# A nanobody interface on a DUF6985 domain

The nanobody covers a surface of a DUF6985 domain-containing protein from Coriobacteriia that combines an acidic loop carrying a phenylalanine, neighbouring strands, a second loop and the C-terminal tail. All structures here are computed, and each effect on binding is a judgement drawn from how a model rates the interface, not a measurement.

Target sequence: MSKVDKTIWGRKLQLKVIYDCFEDEKIAPSQEKALSSFLGDCPEVELSLASLKNYCEKHSAGKIKADDIDNVYKYVVPRSIFVMRKPKGAVALLCDFKFDIEHGIAIVFKDGRLESITTQNAVM

Starting nanobody: QVQLVESGGGLVQAGGSLRLSCAASGFTFGALRAAWYRQAPGKEREWVAAIKGSEGETKYADSVKGRFTISRDNAKNTVYLQMNSLKPEDTAVYYCYVDLRREYWGQGTQVTVSA

Folding the sequences together gives this model.
Amino acid sequence: MSKVDKTIWGRKLQLKVIYDCFEDEKIAPSQEKALSSFLGDCPEVELSLASLKNYCEKHSAGKIKADDIDNVYKYVVPRSIFVMRKPKGAVALLCDFKFDIEHGIAIVFKDGRLESITTQNAVM
Amino acid sequence: QVQLVESGGGLVQAGGSLRLSCAASGFTFGALRAAWYRQAPGKEREWVAAIKGSEGETKYADSVKGRFTISRDNAKNTVYLQMNSLKPEDTAVYYCYVDLRREYWGQGTQVTVSA
């Protein structure tokens, strides 16, 4: 399982790369392109921070407010990049989440744009 | 704690059928990838079948295509392996496996197919 470096929300991380493949499937060219594009200049990762803070508030059972989050790493820690096979061009940043240790967070980007913020169970 | 518990193994004559179950506790299958692997005595563990995604996409090893069917019942939080037209070479311990961030394995269930 390979690892890659990426700066996310001001912190340099080493992330595991997980490909959405059956055991007898090769990595698709679209998956290679999606990962390469995500690892390059993807400003939507930084722009997603506001949406992520709103997600944190919504799932905190009233414990925090989005506007009060100054260090998102207190609540959300990226661990892996899930390179989706469908839809083409999609990757999910898989994160630990303080308020849902079991399901975590999946931040889905498609073609360089934020698509959704959801649980990891919803996308893997 | 995440647990996977297999059941449904046993002794069966060639040509017979068995249905294996893998019940999960401590998490919900949902769209997660689940798979069956098997290991015969003296052989390496091999992949048999997998199911993933909300639409339940499946794939099978060539040796079991057309005979085995993987399925999922999310209301029962269970994954199944229907094994038909069993052959002596299907004799193995069968393991349930789930792709989370942390990979989980069941303890296995024995399937023995007599000639």

Numbering is sequential along each chain and follows no antibody scheme. Each round mutates the template, meaning the best design so far, and is compared with it.

At the start, the binder's R33, K52 and K59 form salt bridges with the target's acidic loop, D20 to E25, while framework residues Y37 and W47 hydrogen-bond to its E23. CDR1 also reaches the target's E102, N121 and M124, and CDR3 meets its D96 and Q120.

## CDR1 and CDR2 at the acidic loop and tail

Round 1 makes A34→S, and predicted affinity is essentially unchanged. Neither side chain keeps a steady contact with the target, which probably explains why the added hydroxyl matters little. The starting design remains the template.

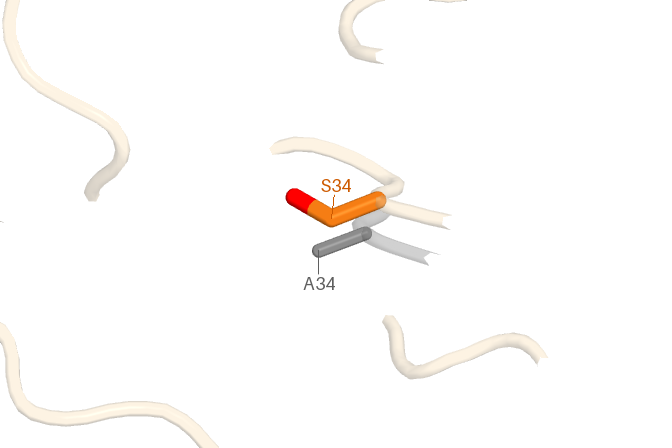
A34→S, with no target residue near enough to draw; close-ups show the old side chain in gray, the new one in orange and target residues in blue. Only one of the repeated predictions is pictured each time, with dashes for its possible hydrogen bonds; the description keeps to bonds found in a majority of the models.

In round 2, R33→N is predicted to bind far worse. The arginine forms a salt bridge with the target's E23, hydrogen-bonds to the backbone of C21 and lies against F22. With the shorter, neutral asparagine, no reliable binding arrangement emerges.

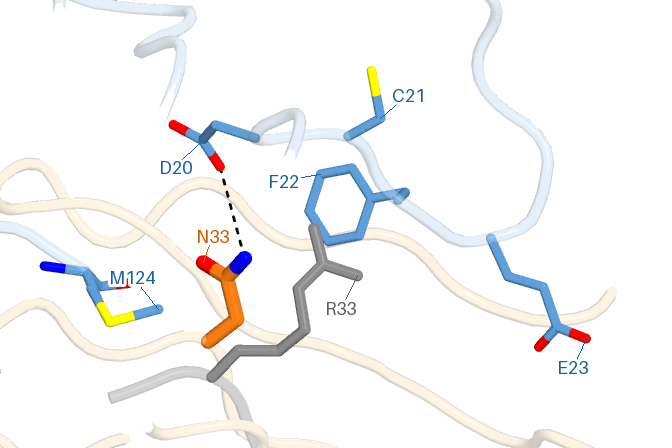
R33→N beside target residues C21, F22 and E23.

Round 3 combines L32→N + A50→M, and predicted affinity falls. N32 still touches the target's N121 but gives up leucine's nonpolar contact with M124, while M50 meets F22 as alanine does. The binder's R33 also loses its salt bridge to E23. Either mutation could be responsible.

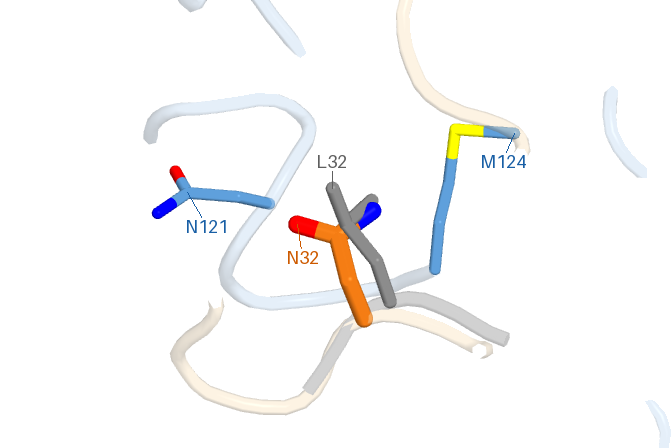
L32→N beside target residues N121 and M124.

R33→I, in round 4, is predicted to be severely damaging. Isoleucine offers a hydrophobic surface but can neither pair with the target's E23 nor hydrogen-bond through its side chain to C21. The model cannot place this variant with confidence.

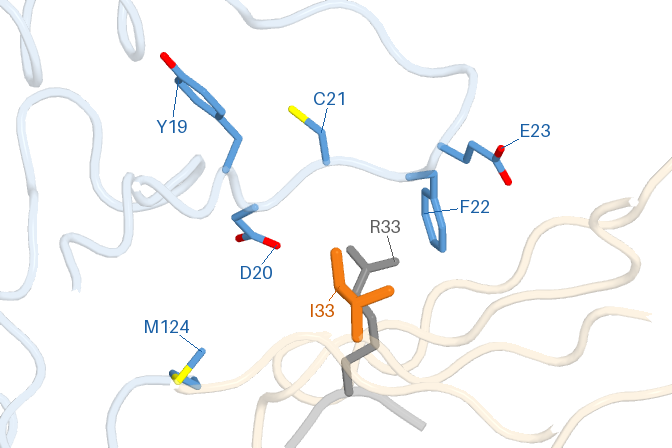
R33→I near target residues C21, F22 and E23.

Round 5 introduces R33→D, and predicted affinity drops steeply. Again there is no dependable pose. Aspartate would bring a negative charge toward the target's acidic loop, but the neutral replacements fare about as badly, so losing arginine may be explanation enough.

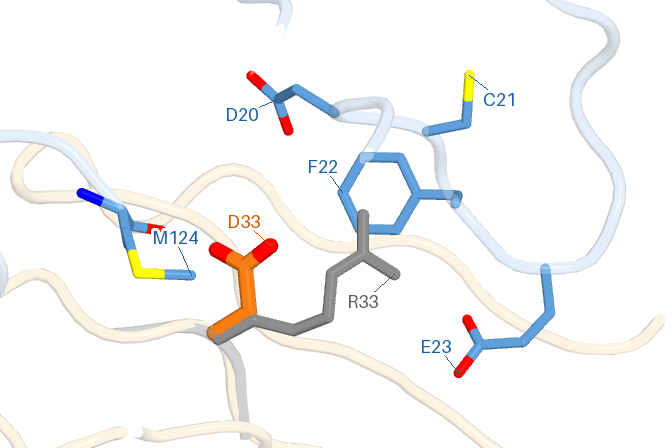
R33→D laid onto the earlier design's pose, with target residues D20, F22 and E23.

With A31→M + K52→R in round 6, predicted affinity is lower. Position 31 only grazes the target's tail with either side chain. R52 keeps lysine's contacts with the target's D20 and F22 and adds a salt bridge to E25, but it comes close to the positive R85, and the binder's E57 now sits near the negative E25. Repulsion may outweigh the new bridge, although the mutations are not tested separately.

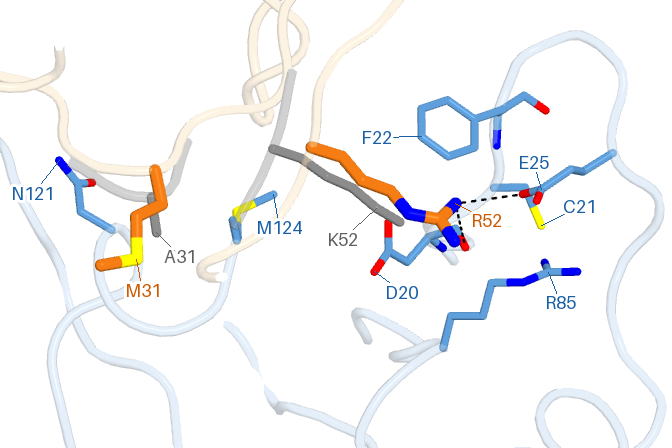
A31→M + K52→R with target residues D20, F22, E25, R85, N121 and M124.

## The CDRs across the covered surface

Round 7 makes R101→G in CDR3, which is predicted to bind worse. The arginine's salt bridge with the target's D96 and its hydrogen bond and packing with Q120 disappear. Glycine supplies a backbone hydrogen bond to the target's K16, apparently too little to replace a long, charged side chain.

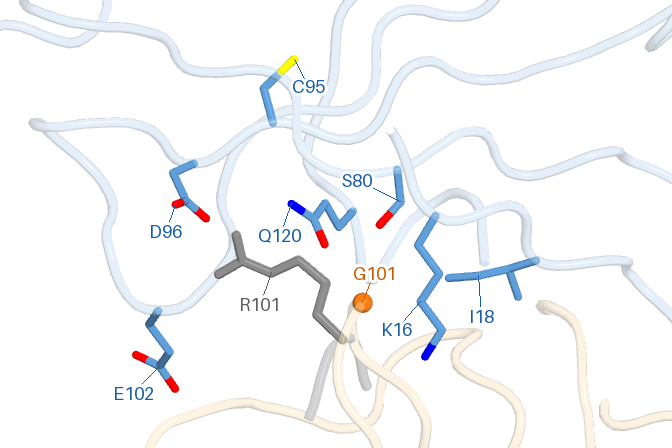
R101→G with target residues K16, D96 and Q120.

In round 8, A31→G + R33→T sends predicted affinity far down. The alanine has only marginal contact to lose, whereas the arginine engages the target's C21, F22 and E23. No credible pose remains. Earlier rounds make position 33 the likelier cause, though a more flexible backbone at glycine could contribute.

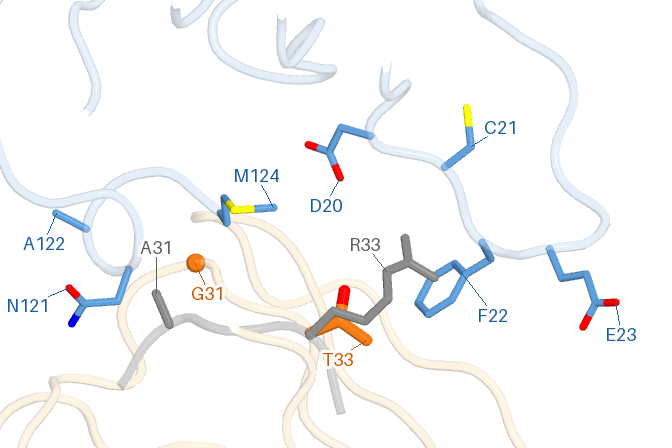
A31→G + R33→T with target residues F22, E23, N121 and M124.

R33→I + K52→T, in round 9, is predicted to bind much worse. The pair removes the positive partners of the target's E23 and D20, and the binder's placement becomes uncertain. R33→I alone already does this, so the cost of T52 is unknown.

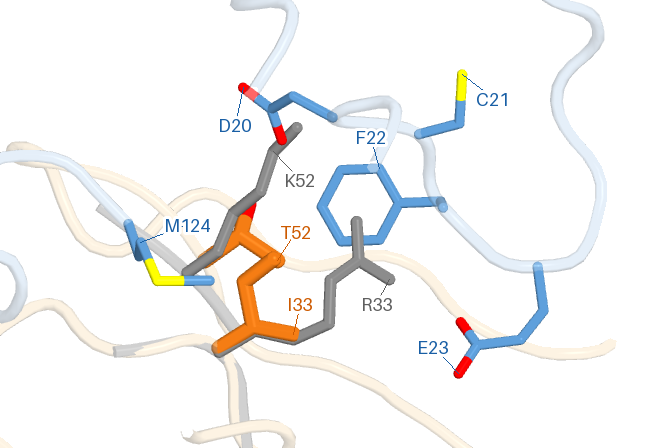
R33→I + K52→T laid onto the earlier design's pose, with target residues D20, F22 and E23.

Round 10 introduces F29→L + S54→A, and predicted affinity rises. Neither position contacts the target steadily, before or after. Elsewhere, the binder's R102 gains a hydrogen bond to the backbone of the target's I101, while backbone hydrogen bonds from binder F27 to target E102 and from binder T28 to target N121 are lost. An indirect effect on loop shape is possible, but the contacts do not explain the gain or assign it to either mutation. Both are carried forward in the new template.

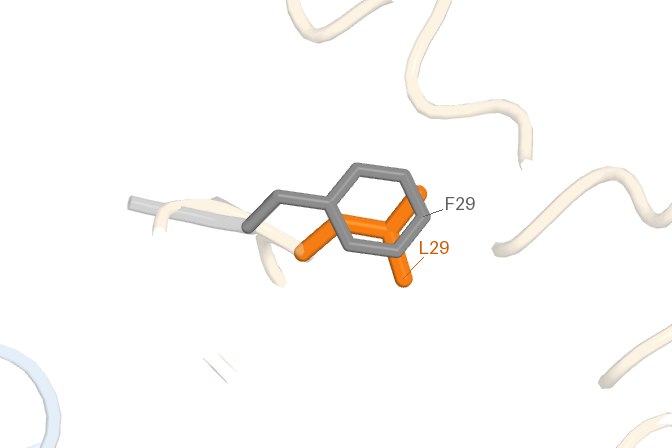
F29→L, with no target residue close enough to draw.

Round 11 makes R33→T on this template, and predicted affinity is lower. The arginine's contacts with the target's F22 and E23 give way to hydrogen bonds between threonine and the backbone of M124. The binder shifts: its F27 and T28 reach the target's H103, but Y37 loses its packing against E23 and W47 its hydrogen bond to it. The new contacts seem a poor exchange for the hold on the acidic loop.

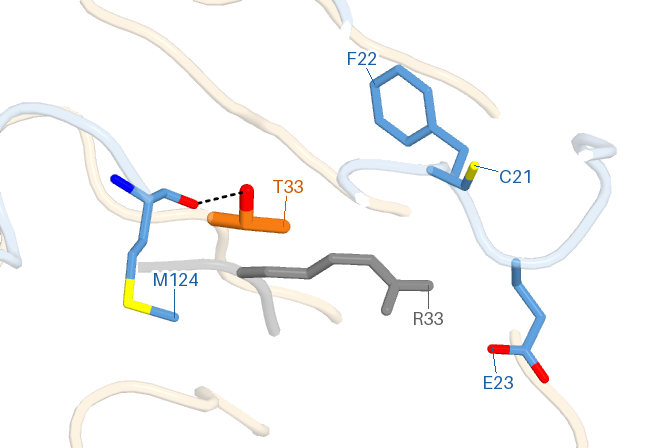
R33→T with target residues F22, E23 and M124.

In round 12, T58→Y + R102→V is predicted to be highly damaging. Position 58 barely reaches the target's F22 either way. R102 hydrogen-bonds to the backbone of the target's I101 and E102, whereas valine merely brushes K16. The binder's L100 and R101 also leave the target's I18. This points to disruption of CDR3, without isolating the valine as the cause.

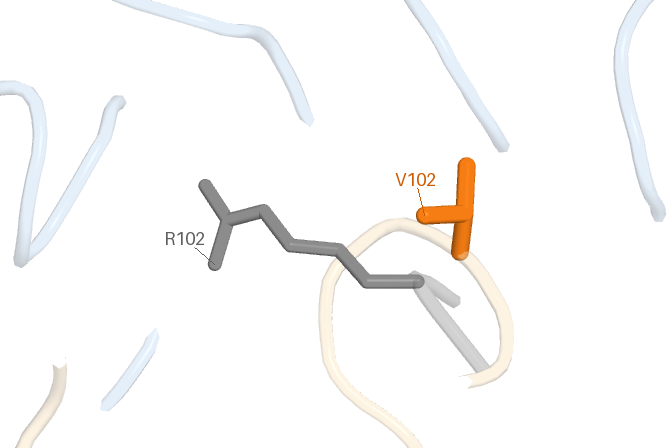
R102→V with the old binder laid onto the new pose and no target residue near enough to draw.

K52→Y, in round 13, lowers predicted affinity sharply. Lysine pairs its charge with the target's D20 while resting against F22. Tyrosine might in principle stack with that ring, but it is bulkier and cannot form the salt bridge, and the model finds no convincing pose.

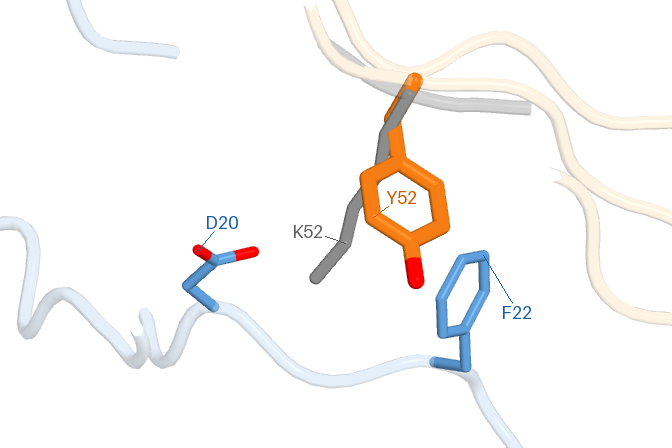
K52→Y laid onto the earlier design's pose, with target residues D20 and F22.

Round 14 pairs F27→Y + R101→K and is predicted to bind worse. Where phenylalanine only skims the target's E102, Y27 hydrogen-bonds to E102 and N121. K101 forms a salt bridge with the target's D96 but lacks the contacts that arginine makes in this template with I18, Q120 and M124. The binder's R102 also loses its hydrogen bonds. The CDR3 losses may outweigh the CDR1 gains, though neither mutation is tested alone.

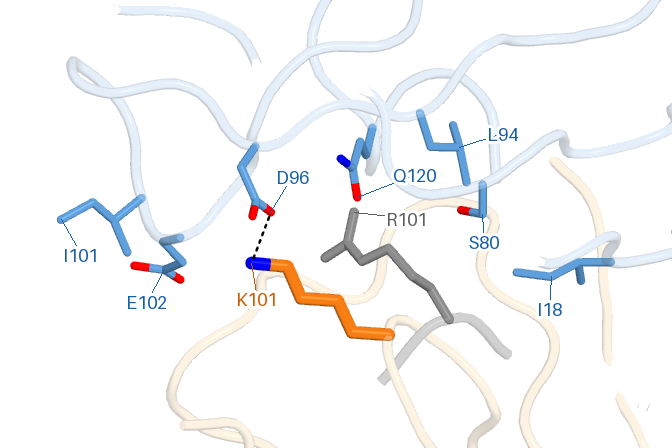
R101→K with target residues I18, D96 and Q120.

For K52→R + E57→Y in round 15, predicted affinity is far lower. Both original side chains lie against the target's F22, and K52 also pairs with D20. The variant has no well-defined pose. Two larger side chains may crowd the phenylalanine, but their separate effects are unresolved.

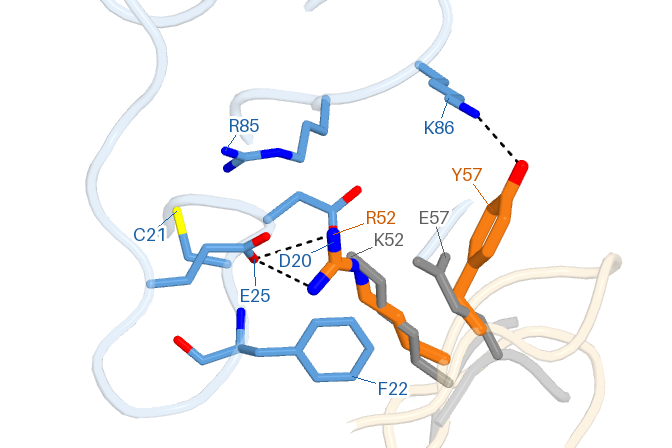
K52→R + E57→Y with target residues D20, F22, E25 and R85.

## CDR3 between the strand and the tail

Round 16 makes L100→Y, and predicted affinity falls. Leucine rests against the target's I18. Tyrosine instead hydrogen-bonds to the backbone of E102 and H103 and touches Q120, N121 and M124. Meanwhile, the binder's R101 loses the target's I18, and its R102 loses the bond to I101. Leaving the hydrophobic I18 may cost more than the new contacts return.

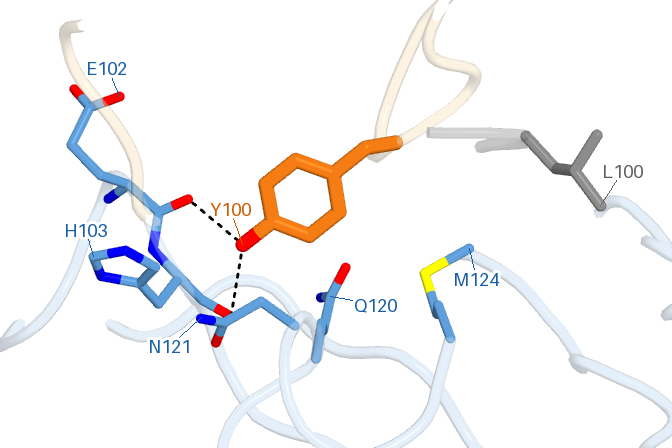
L100→Y with the old binder laid onto the new pose, near target residues E102, H103, Q120, N121 and M124.

In round 17, L100→R is predicted to bind far worse. Arginine trades the contact with the target's I18 for a hydrogen bond to the backbone of E102. The binder's R101 lets go of I18 and loses its hydrogen bond to Q120. As with tyrosine, a larger, more polar residue appears to unsettle CDR3.

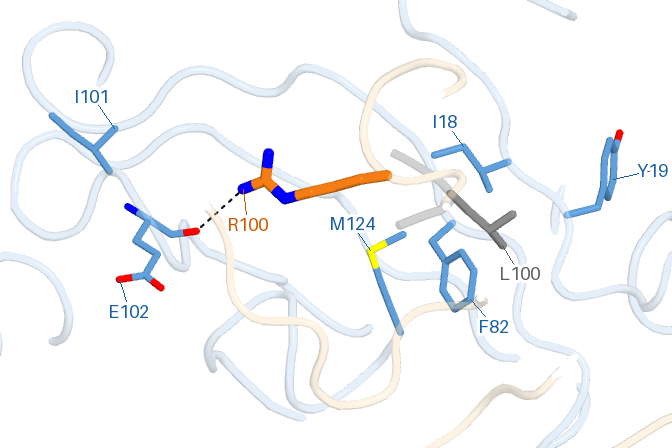
L100→R with target residues I18, E102 and M124.

D99→Y, in round 18, is predicted to be advantageous. Aspartate scarcely touches the target's M124, whereas tyrosine lies against both I18 and M124 and hydrogen-bonds to K16. The pose shifts, with the binder's F27 meeting the target's H103 and its T28 backbone bonding to H103 and N121. The binder's L100 and R101 leave I18 here too, but now the aromatic ring covers it, which plausibly accounts for the different outcome. The mutation is kept.

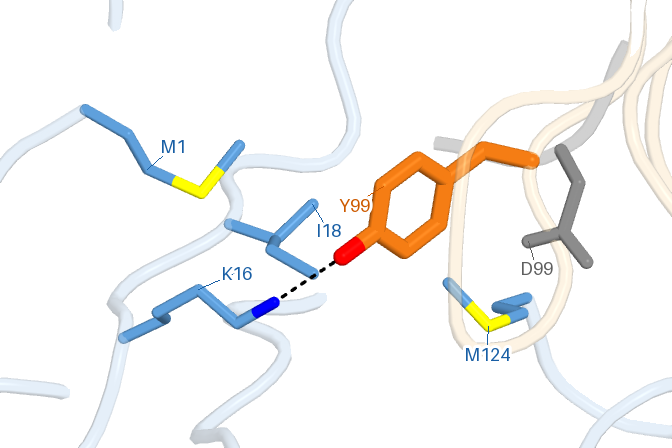
D99→Y with target residues K16, I18 and M124.

## The complete interface

The best design overall carries F29→L + S54→A + D99→Y. It is predicted to bind far better than the starting nanobody, and its interface is modelled with confidence.

Final nanobody: QVQLVESGGGLVQAGGSLRLSCAASGFTLGALRAAWYRQAPGKEREWVAAIKGAEGETKYADSVKGRFTISRDNAKNTVYLQMNSLKPEDTAVYYCYVYLRREYWGQGTQVTVSA

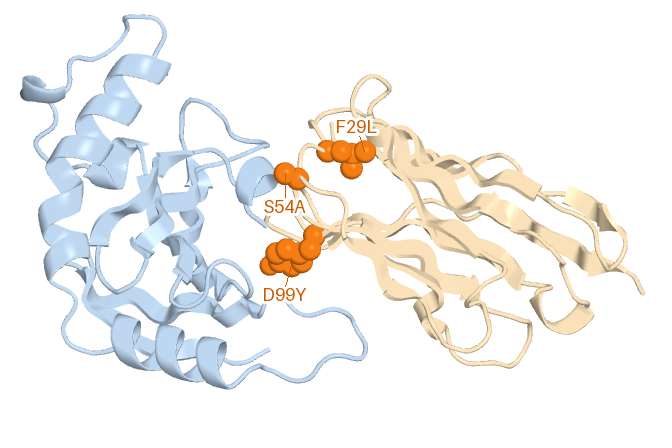
The final complex, with the target in pale blue, the binder in pale orange and side chains that differ from the start as orange spheres.

At the target's acidic loop, the predictions favor positive side chains: R33 for E23, K52 for D20 and K59 for D24, with the binder's Y37 and W47 also hydrogen-bonding to E23. Every tested variant that replaces R33 or K52 has lower predicted affinity, even those with arginine at 52. Added bulk around the target's F22 and positive charge near its R85 look unfavorable, although that evidence is mostly from paired mutations.

At the target's I18 and M124, the predictions favor nonpolar cover, best supplied by a tyrosine at binder position 99 that also reaches K16. They support keeping leucine at 100 over tyrosine or arginine and, less directly, keeping L32 against the tail and arginines at 101 and 102. L29 and A54 are favored as a pair, for reasons the contacts leave open. Extra hydrogen bonds do not appear worth having if they cost the hold on E23 or leave I18 uncovered.